Target, a bacterial DUF1579 domain-containing protein: MTNNQTLEIPKVHFDNNGDLVIVASTTSSKDDFDFFQGKWSLKNRKLKSRLDNCNEWEEFESTQEMYKILNGIGNIDNFLATFDGQPFEGMSMRLFNPKTKLWSIYWADSTTGKLDPPVLGSFEDKVAHFFTKDTFNGKEILVVFRWDARNKQNPVWSQAFSDDNGDSWEWNWYMYFSKFDK

Starting minibinder: MEEVAKQNSPKALDGYSDEEVEEAILFELENSILGPMRAFDYLSAASPRIRKIYLKVAKEYAEEEQ

Predicted structure:
Amino acid sequence: MTNNQTLEIPKVHFDNNGDLVIVASTTSSKDDFDFFQGKWSLKNRKLKSRLDNCNEWEEFESTQEMYKILNGIGNIDNFLATFDGQPFEGMSMRLFNPKTKLWSIYWADSTTGKLDPPVLGSFEDKVAHFFTKDTFNGKEILVVFRWDARNKQNPVWSQAFSDDNGDSWEWNWYMYFSKFDK
Amino acid sequence: MEEVAKQNSPKALDGYSDEEVEEAILFELENSILGPMRAFDYLSAASPRIRKIYLKVAKEYAEEEQ
Repeated sequence: MTNNQTLEIPKVHFDNNGDLVIVASTTSSKDDFDFFQGKWSLKNRKLKSRLDNCNEWEEFESTQEMYKILNGIGNIDNFLATFDGQPFEGMSMRLFNPKTKLWSIYWADSTTGKLDPPVLGSFEDKVAHFFTKDTFNGKEILVVFRWDARNKQNPVWSQAFSDDNGDSWEWNWYMYFSKFDK
Repeated sequence: MEEVAKQNSPKALDGYSDEEVEEAILFELENSILGPMRAFDYLSAASPRIRKIYLKVAKEYAEEEQ
């Protein structure tokens, strides 16, 4: 667990219009999320505040179950949690584009029912980085999601923000996965 | 209004009125592209009061967008 070269966030590139350019790894494939199939328990660790040098974290638990769709070029899962006894459900759907070899990750949840625009990326050596642009408190940011699947029994998803176009990143959310045997 | 909308922590919103919190949540919904960052902040980090306000505003926002 000490080789962090593959965990480093790739350098971010922009085109002439200032739009984020995401290129798939040479080894990206439709099978890259196969490890994720099944039911999982999640331990969430999330910063209480972001982009303000916060060192206070909160923790909560969730579950999800992922299965493949579209003859294996897609997958879907549901994220289940309870806050103050009230159920919350999120949905992630992932699609593989065989021409670009990029994965697109989409989210919708029970609070709005709206499908978010995709976050784009790919796996290389069992680690994946997915990128998008967004805003936070009226300021443009970059967002990265990382899957670390080097241990397929206990993968880790994490999220980071950058408010300086990728020069520095604040890791602010971790999901630790373990198999759910119920 | 704008000062409340610049809060980096949903928990800090507990010091504001319901109306001010509603305005801050709506500002984020209108300006954020990714729902997951916003939903989890308000659901995981916030007090029960702020979560309830978030759910109300998010529902109204989604209905208006249809």

All structures and binding outcomes below were predicted by computation rather than measured.

## Round 1: I33->K

Binder I33, in a loop, lay against target P117 and D134 and hydrogen-bonded to D134 through its backbone. Incorporating I33->K was predicted to boost affinity, and the variant became the baseline. K33 kept the same contacts, so these did not explain the gain, although a positive charge near the acidic D134 may have helped.

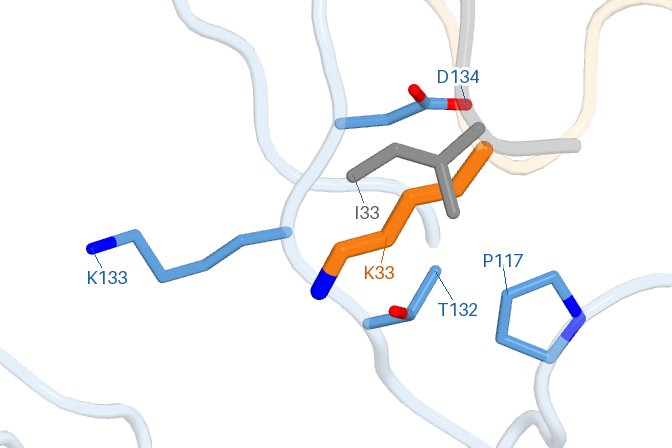
I33->K, with the old side chain in gray, the new one in orange, and target P117, T132, K133 and D134 in blue. Only one of the repeated predictions is pictured each time, with dashes for its possible hydrogen bonds; a bond that most other predictions lack is treated as absent in the text.

## Round 2: A62->M

Binder A62, in helix 4, rested on target T112. Modelling placed A62->M below the baseline, and alanine stayed. The variant could not be positioned reliably on the target, leaving the cause uncertain; methionine may have been too long for this spot.

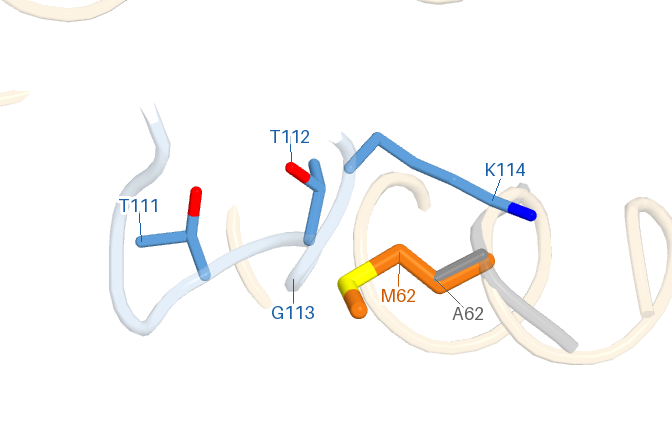
A62->M superimposed on the earlier pose, near target T111, T112 and K114.

## Round 3: F40->M

Binder F40, in helix 3, touched target K46 and an aromatic cluster of F60, F79, F83, F88, W107 and W173. F40->M was computed to be roughly binding-neutral, and the baseline stood. M40 reached only F79, F88 and W173, suggesting that partial hydrophobic coverage sufficed in this setting.

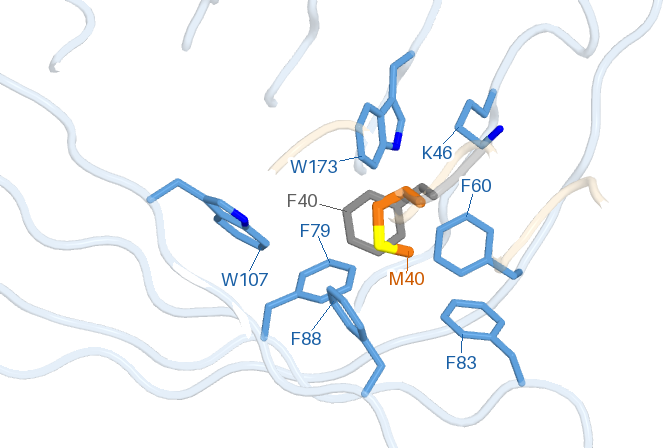
F40->M among target F60, F79, F83, F88, W107 and W173.

## Round 4: Q7->E

Binder Q7, in a loop, made a backbone hydrogen bond to target N137. Predicted affinity following Q7->E was about unchanged, and the swap was set aside. E7 kept that bond, which needed no particular side chain, while binder N8 lost its backbone bond to target S49.

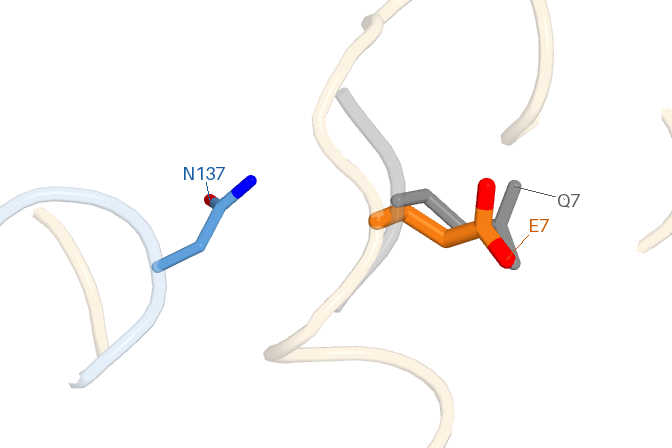
Q7->E beside target N137.

## Round 5: P36->M and M37->N

Early in helix 3, binder P36 touched target D116, and binder M37 lay against target W107, F145 and W157. Incorporating P36->M and M37->N raised the predicted affinity, and both entered the baseline.

M36 took over those three aromatic contacts and added target W173. N37 hydrogen-bonded to target R50 and Q159 and touched F161. Binder R38 lost its contacts with target T135 and F136, but also its repulsive proximity to R50. Better hydrophobic filling, new hydrogen bonds and reduced repulsion could all have contributed.

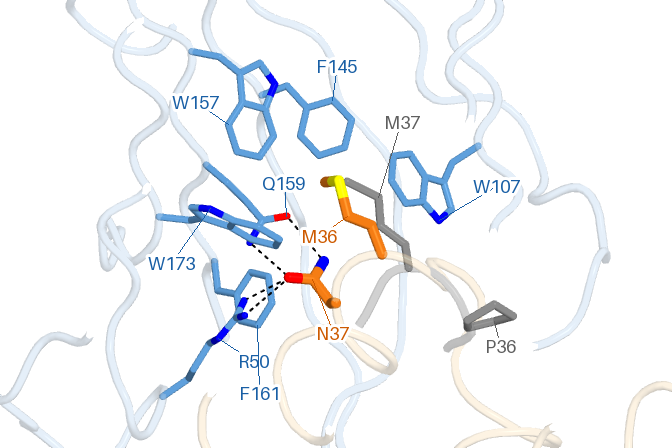
P36->M and M37->N, with the old binder overlaid on the new pose, near target R50, W107, F145, W157, Q159 and W173.

## Round 6: N31->T

Binder N31, in helix 2, hydrogen-bonded through its backbone to target T135. The calculation put N31->T about level with the baseline, which was retained. T31 only grazed T135, and binder A45 lost its backbone bond to target E58, so neither bond appeared decisive.

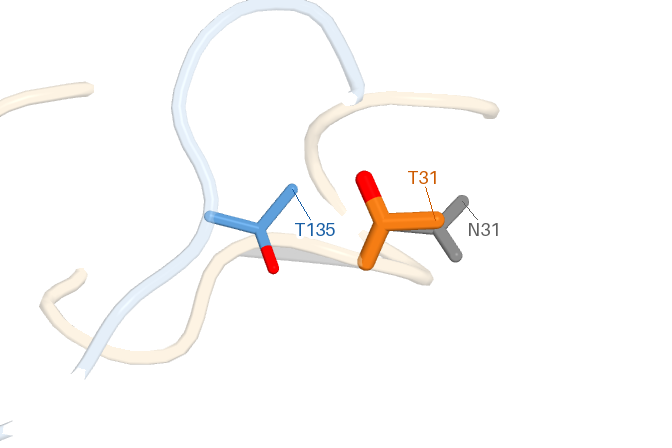
N31->T beside target T135.

## Round 7: F40->Y and L43->F

In helix 3, binder F40 occupied the aromatic cluster, and binder L43 touched target F83 and F88. Together, F40->Y and L43->F were a predicted loss for binding and were discarded.

Y40 gained target M175 but lost F83 and W107, while F43 kept leucine's partners and added target T111. The bond from binder A45 to target E58 also disappeared. Two larger side chains may have crowded the cluster, though neither could be blamed individually.

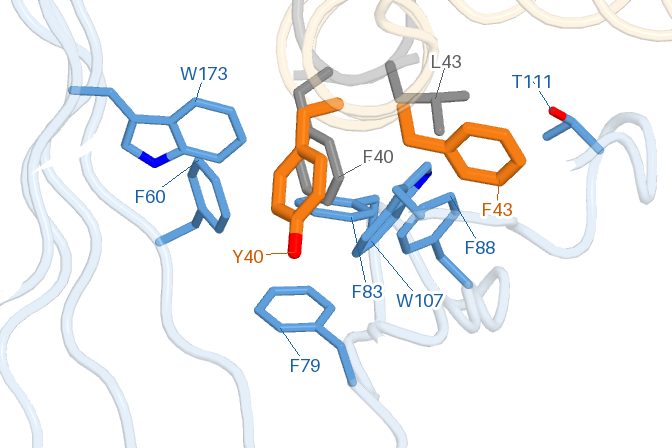
F40->Y and L43->F near target F79, F83, F88, W107 and T111.

## Round 8: Q7->I and K33->P

The backbones of binder Q7 and K33 bonded to target N137 and D134, respectively, and K33 also touched target P117. Modelled affinity following Q7->I and K33->P was essentially unchanged, and neither was kept.

I7 preserved its bond. P33, lacking an amide hydrogen, lost its own but lay against P117 and D134. A new hydrogen bond from binder S32 to target D134 may have compensated.

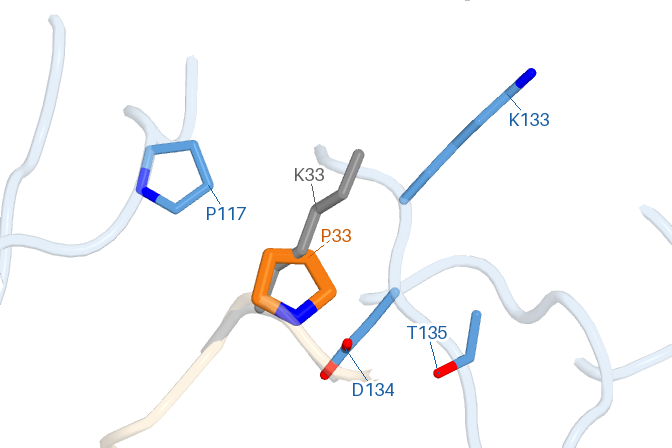
K33->P near target P117, K133, D134 and T135.

## Round 9: N37->G and E65->Q

Binder N37 bonded to target R50 and Q159 and touched F161, while binder E65, in the terminal loop, brushed target K114. Incorporating N37->G and E65->Q hardly altered predicted affinity, and the baseline stood.

G37 only skimmed target R50 and W173, and Q65 had no persistent partner. The asparagine's bonds thus seemed dispensable, or were offset by new contacts from binder L34 and M36 to target D116.

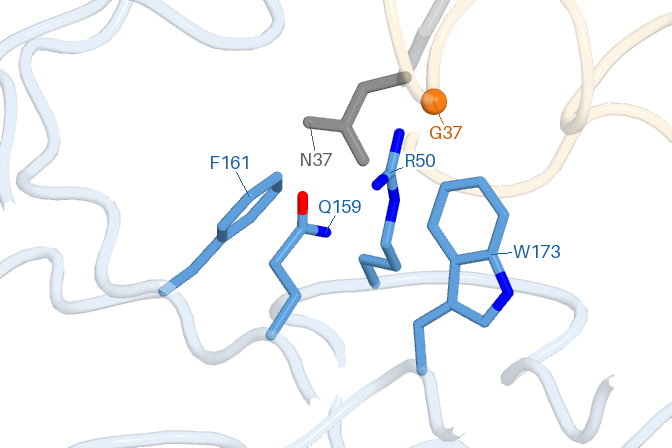
N37->G near target R50, Q159, F161 and W173.

## Round 10: F40->M

Binder F40 still touched target K46 and all six rings of the cluster, now with binder M36 and N37 nearby. Modelling placed F40->M above the baseline, and it was adopted.

M40 held every partner except W107, a fuller fit than in round 3. Binder L34 and L55 also gained contacts with target D116 and T111, respectively. With M36 already covering W107, a flexible methionine may have suited the remaining space, turning a once neutral swap into a useful one.

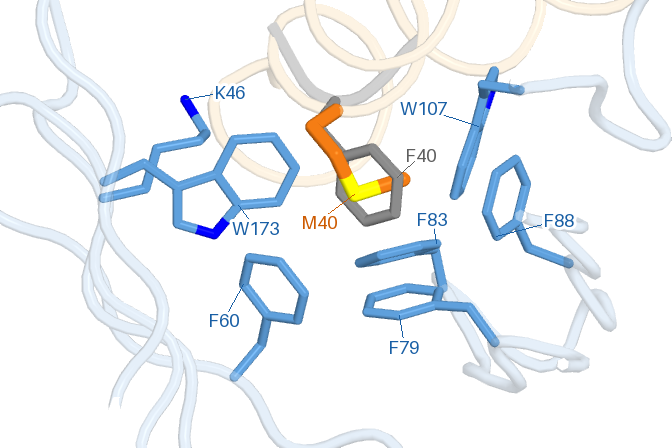
F40->M among target K46, F60, F79, F83, F88, W107 and W173.

## Round 11: F27->I and E28->D

In helix 2, binder F27 rested on target G138, and binder E28 bonded to the backbone of target N137. The pair F27->I and E28->D was predicted to be about binding-neutral and was dropped. Neither smaller residue kept a stable target contact, and binder N31 lost its bond to target T135, suggesting that this stretch contributed little.

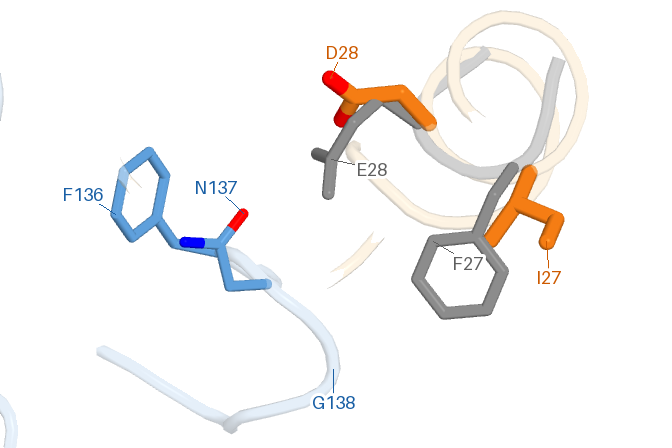
F27->I and E28->D beside target F136, N137 and G138.

## Round 12: A45->S and A62->G

Binder A45, in helix 3, made a backbone bond to target E58, and binder A62 touched target T112. Computed affinity following A45->S and A62->G turned out higher, and both were carried forward.

S45 hydrogen-bonded to target K46, whereas G62 only brushed target T112 and K114. Binder K59 gained a backbone-to-backbone bond with target T111, and binder K6 and N8 gained bonds to target N137 and R50, respectively. The added hydroxyl, a closer approach of helix 4, or both may have been responsible.

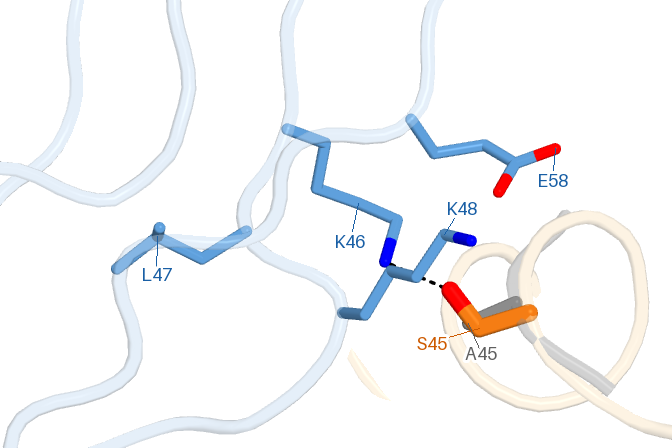
A45->S near target K46, L47, K48 and E58.

## Round 13: Q7->K, E28->R and E65->Q

Binder Q7 bonded through its backbone to target N137, while binder E28 and E65 had no lasting target contacts. Incorporating Q7->K, E28->R and E65->Q boosted predicted affinity, and all three joined the baseline.

K7 and Q65 merely grazed target N137 and K114, respectively, and R28 sat near the like-charged target R50, so direct contacts did not explain the gain. Binder N8 exchanged backbone bonds with target S49 and R50 for contacts with F136 and N137. That rearrangement, or the binder's less negative charge, may have helped.

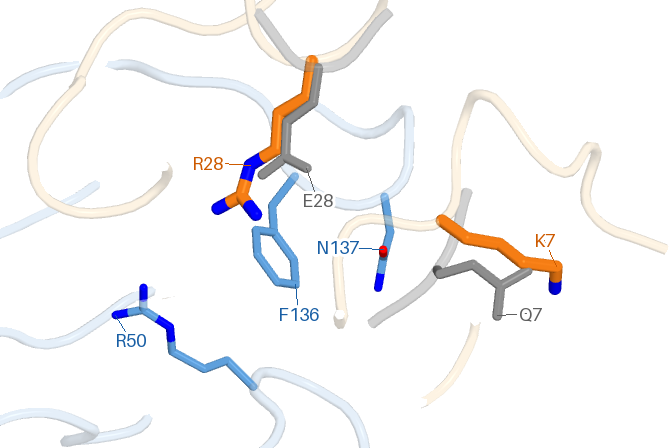
Q7->K and E28->R near target R50, F136 and N137.

## Round 14: R28->F

Binder R28, in helix 2, lay close to the positive charge of target R50. The prediction for R28->F fell below the baseline, and arginine stayed. F28 scarcely reached target N137, and binder N8 lost its contact with target F136 and its bonds to N137. Arginine may have supported that loop arrangement, outweighing the apparent repulsion.

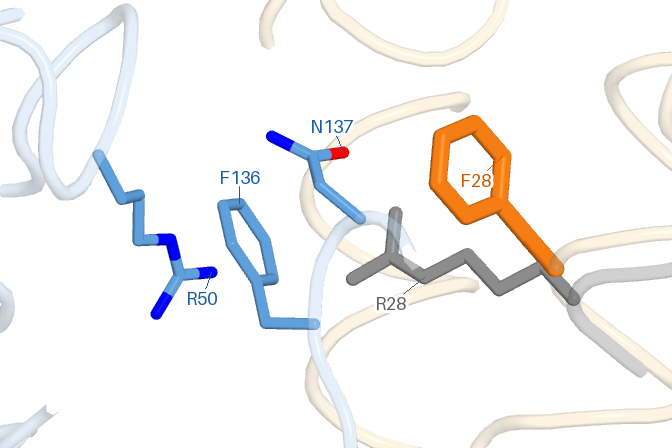
R28->F near target R50, F136 and N137.

## Round 15: S9->E, L34->F and L43->A

In the binder's loops, S9 hydrogen-bonded to target S49, and L34 nestled against target T132, V143 and F145 with a backbone bond to D134. Binder L43 touched target F83 and F88. Combined, S9->E, L34->F and L43->A were a large predicted loss for binding and were rejected.

E9 lay against target K48 but near the like-charged E56. F34 kept the backbone bond but traded leucine's other partners for target D116, V119 and D134. A43 retained its partners with less hydrophobic surface, and binder N8 lost its bonds to target N137. Repulsion and poorer packing probably both contributed, but the swaps were not separated.

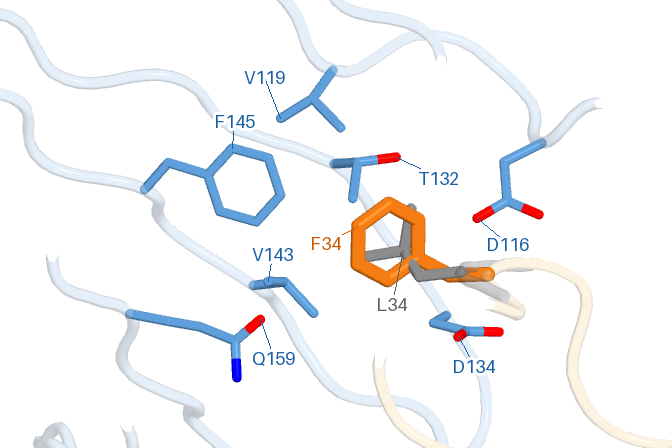
L34->F among target D116, V119, T132, D134, V143 and F145.

## Final design and target preferences

The best design came from round 13: MEEVAKKNSPKALDGYSDEEVEEAILFRLENSKLGMNRAMDYLSSASPRIRKIYLKVAKEYGEEQQ

It carried Q7->K, E28->R, I33->K, P36->M, M37->N, F40->M, A45->S, A62->G and E65->Q. Its predicted binding was far better than that of the start, and its interface was modelled with confidence.

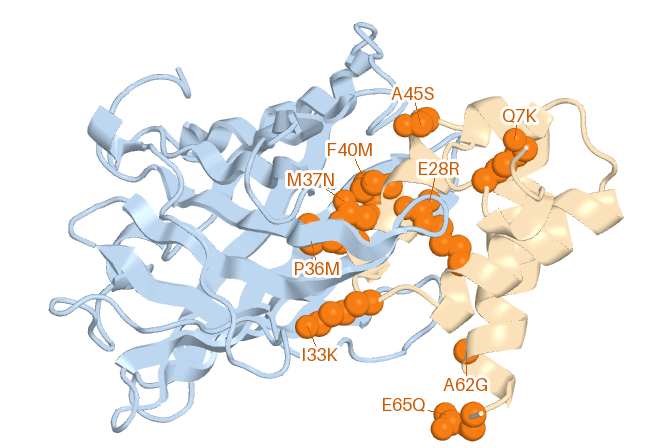
The final complex, with the target in pale blue, the binder in pale orange and side chains differing from the start as orange spheres.

The predictions favored a binder whose helix 3 covered the target's aromatic surface with flexible hydrophobic side chains: methionine at 36 and 40, supported by leucine at 43. Methionine at 40 helped only after positions 36 and 37 had changed. In the preceding loop, lysine was preferred to isoleucine at 33, near target D134, and leucine at 34 fitted against target V143 and F145.

Around this core, the favored design placed polar partners. Binder D41 paired with target K46 and R50, binder S44 and S45 with target E58, binder K11 with target E56, and binder R51 with target D84, although of these positions only 45 was varied. The predictions also favored a small residue at binder position 62 and arginine over phenylalanine at 28, while positions 7, 27, 31, 37 and 65 appeared tolerant.

They argued against methionine at 62 and, on the evidence of combined swaps only, against enlarging 40 and 43 together or joining an acidic residue at 9 with an aromatic at 34 and a shortened side chain at 43.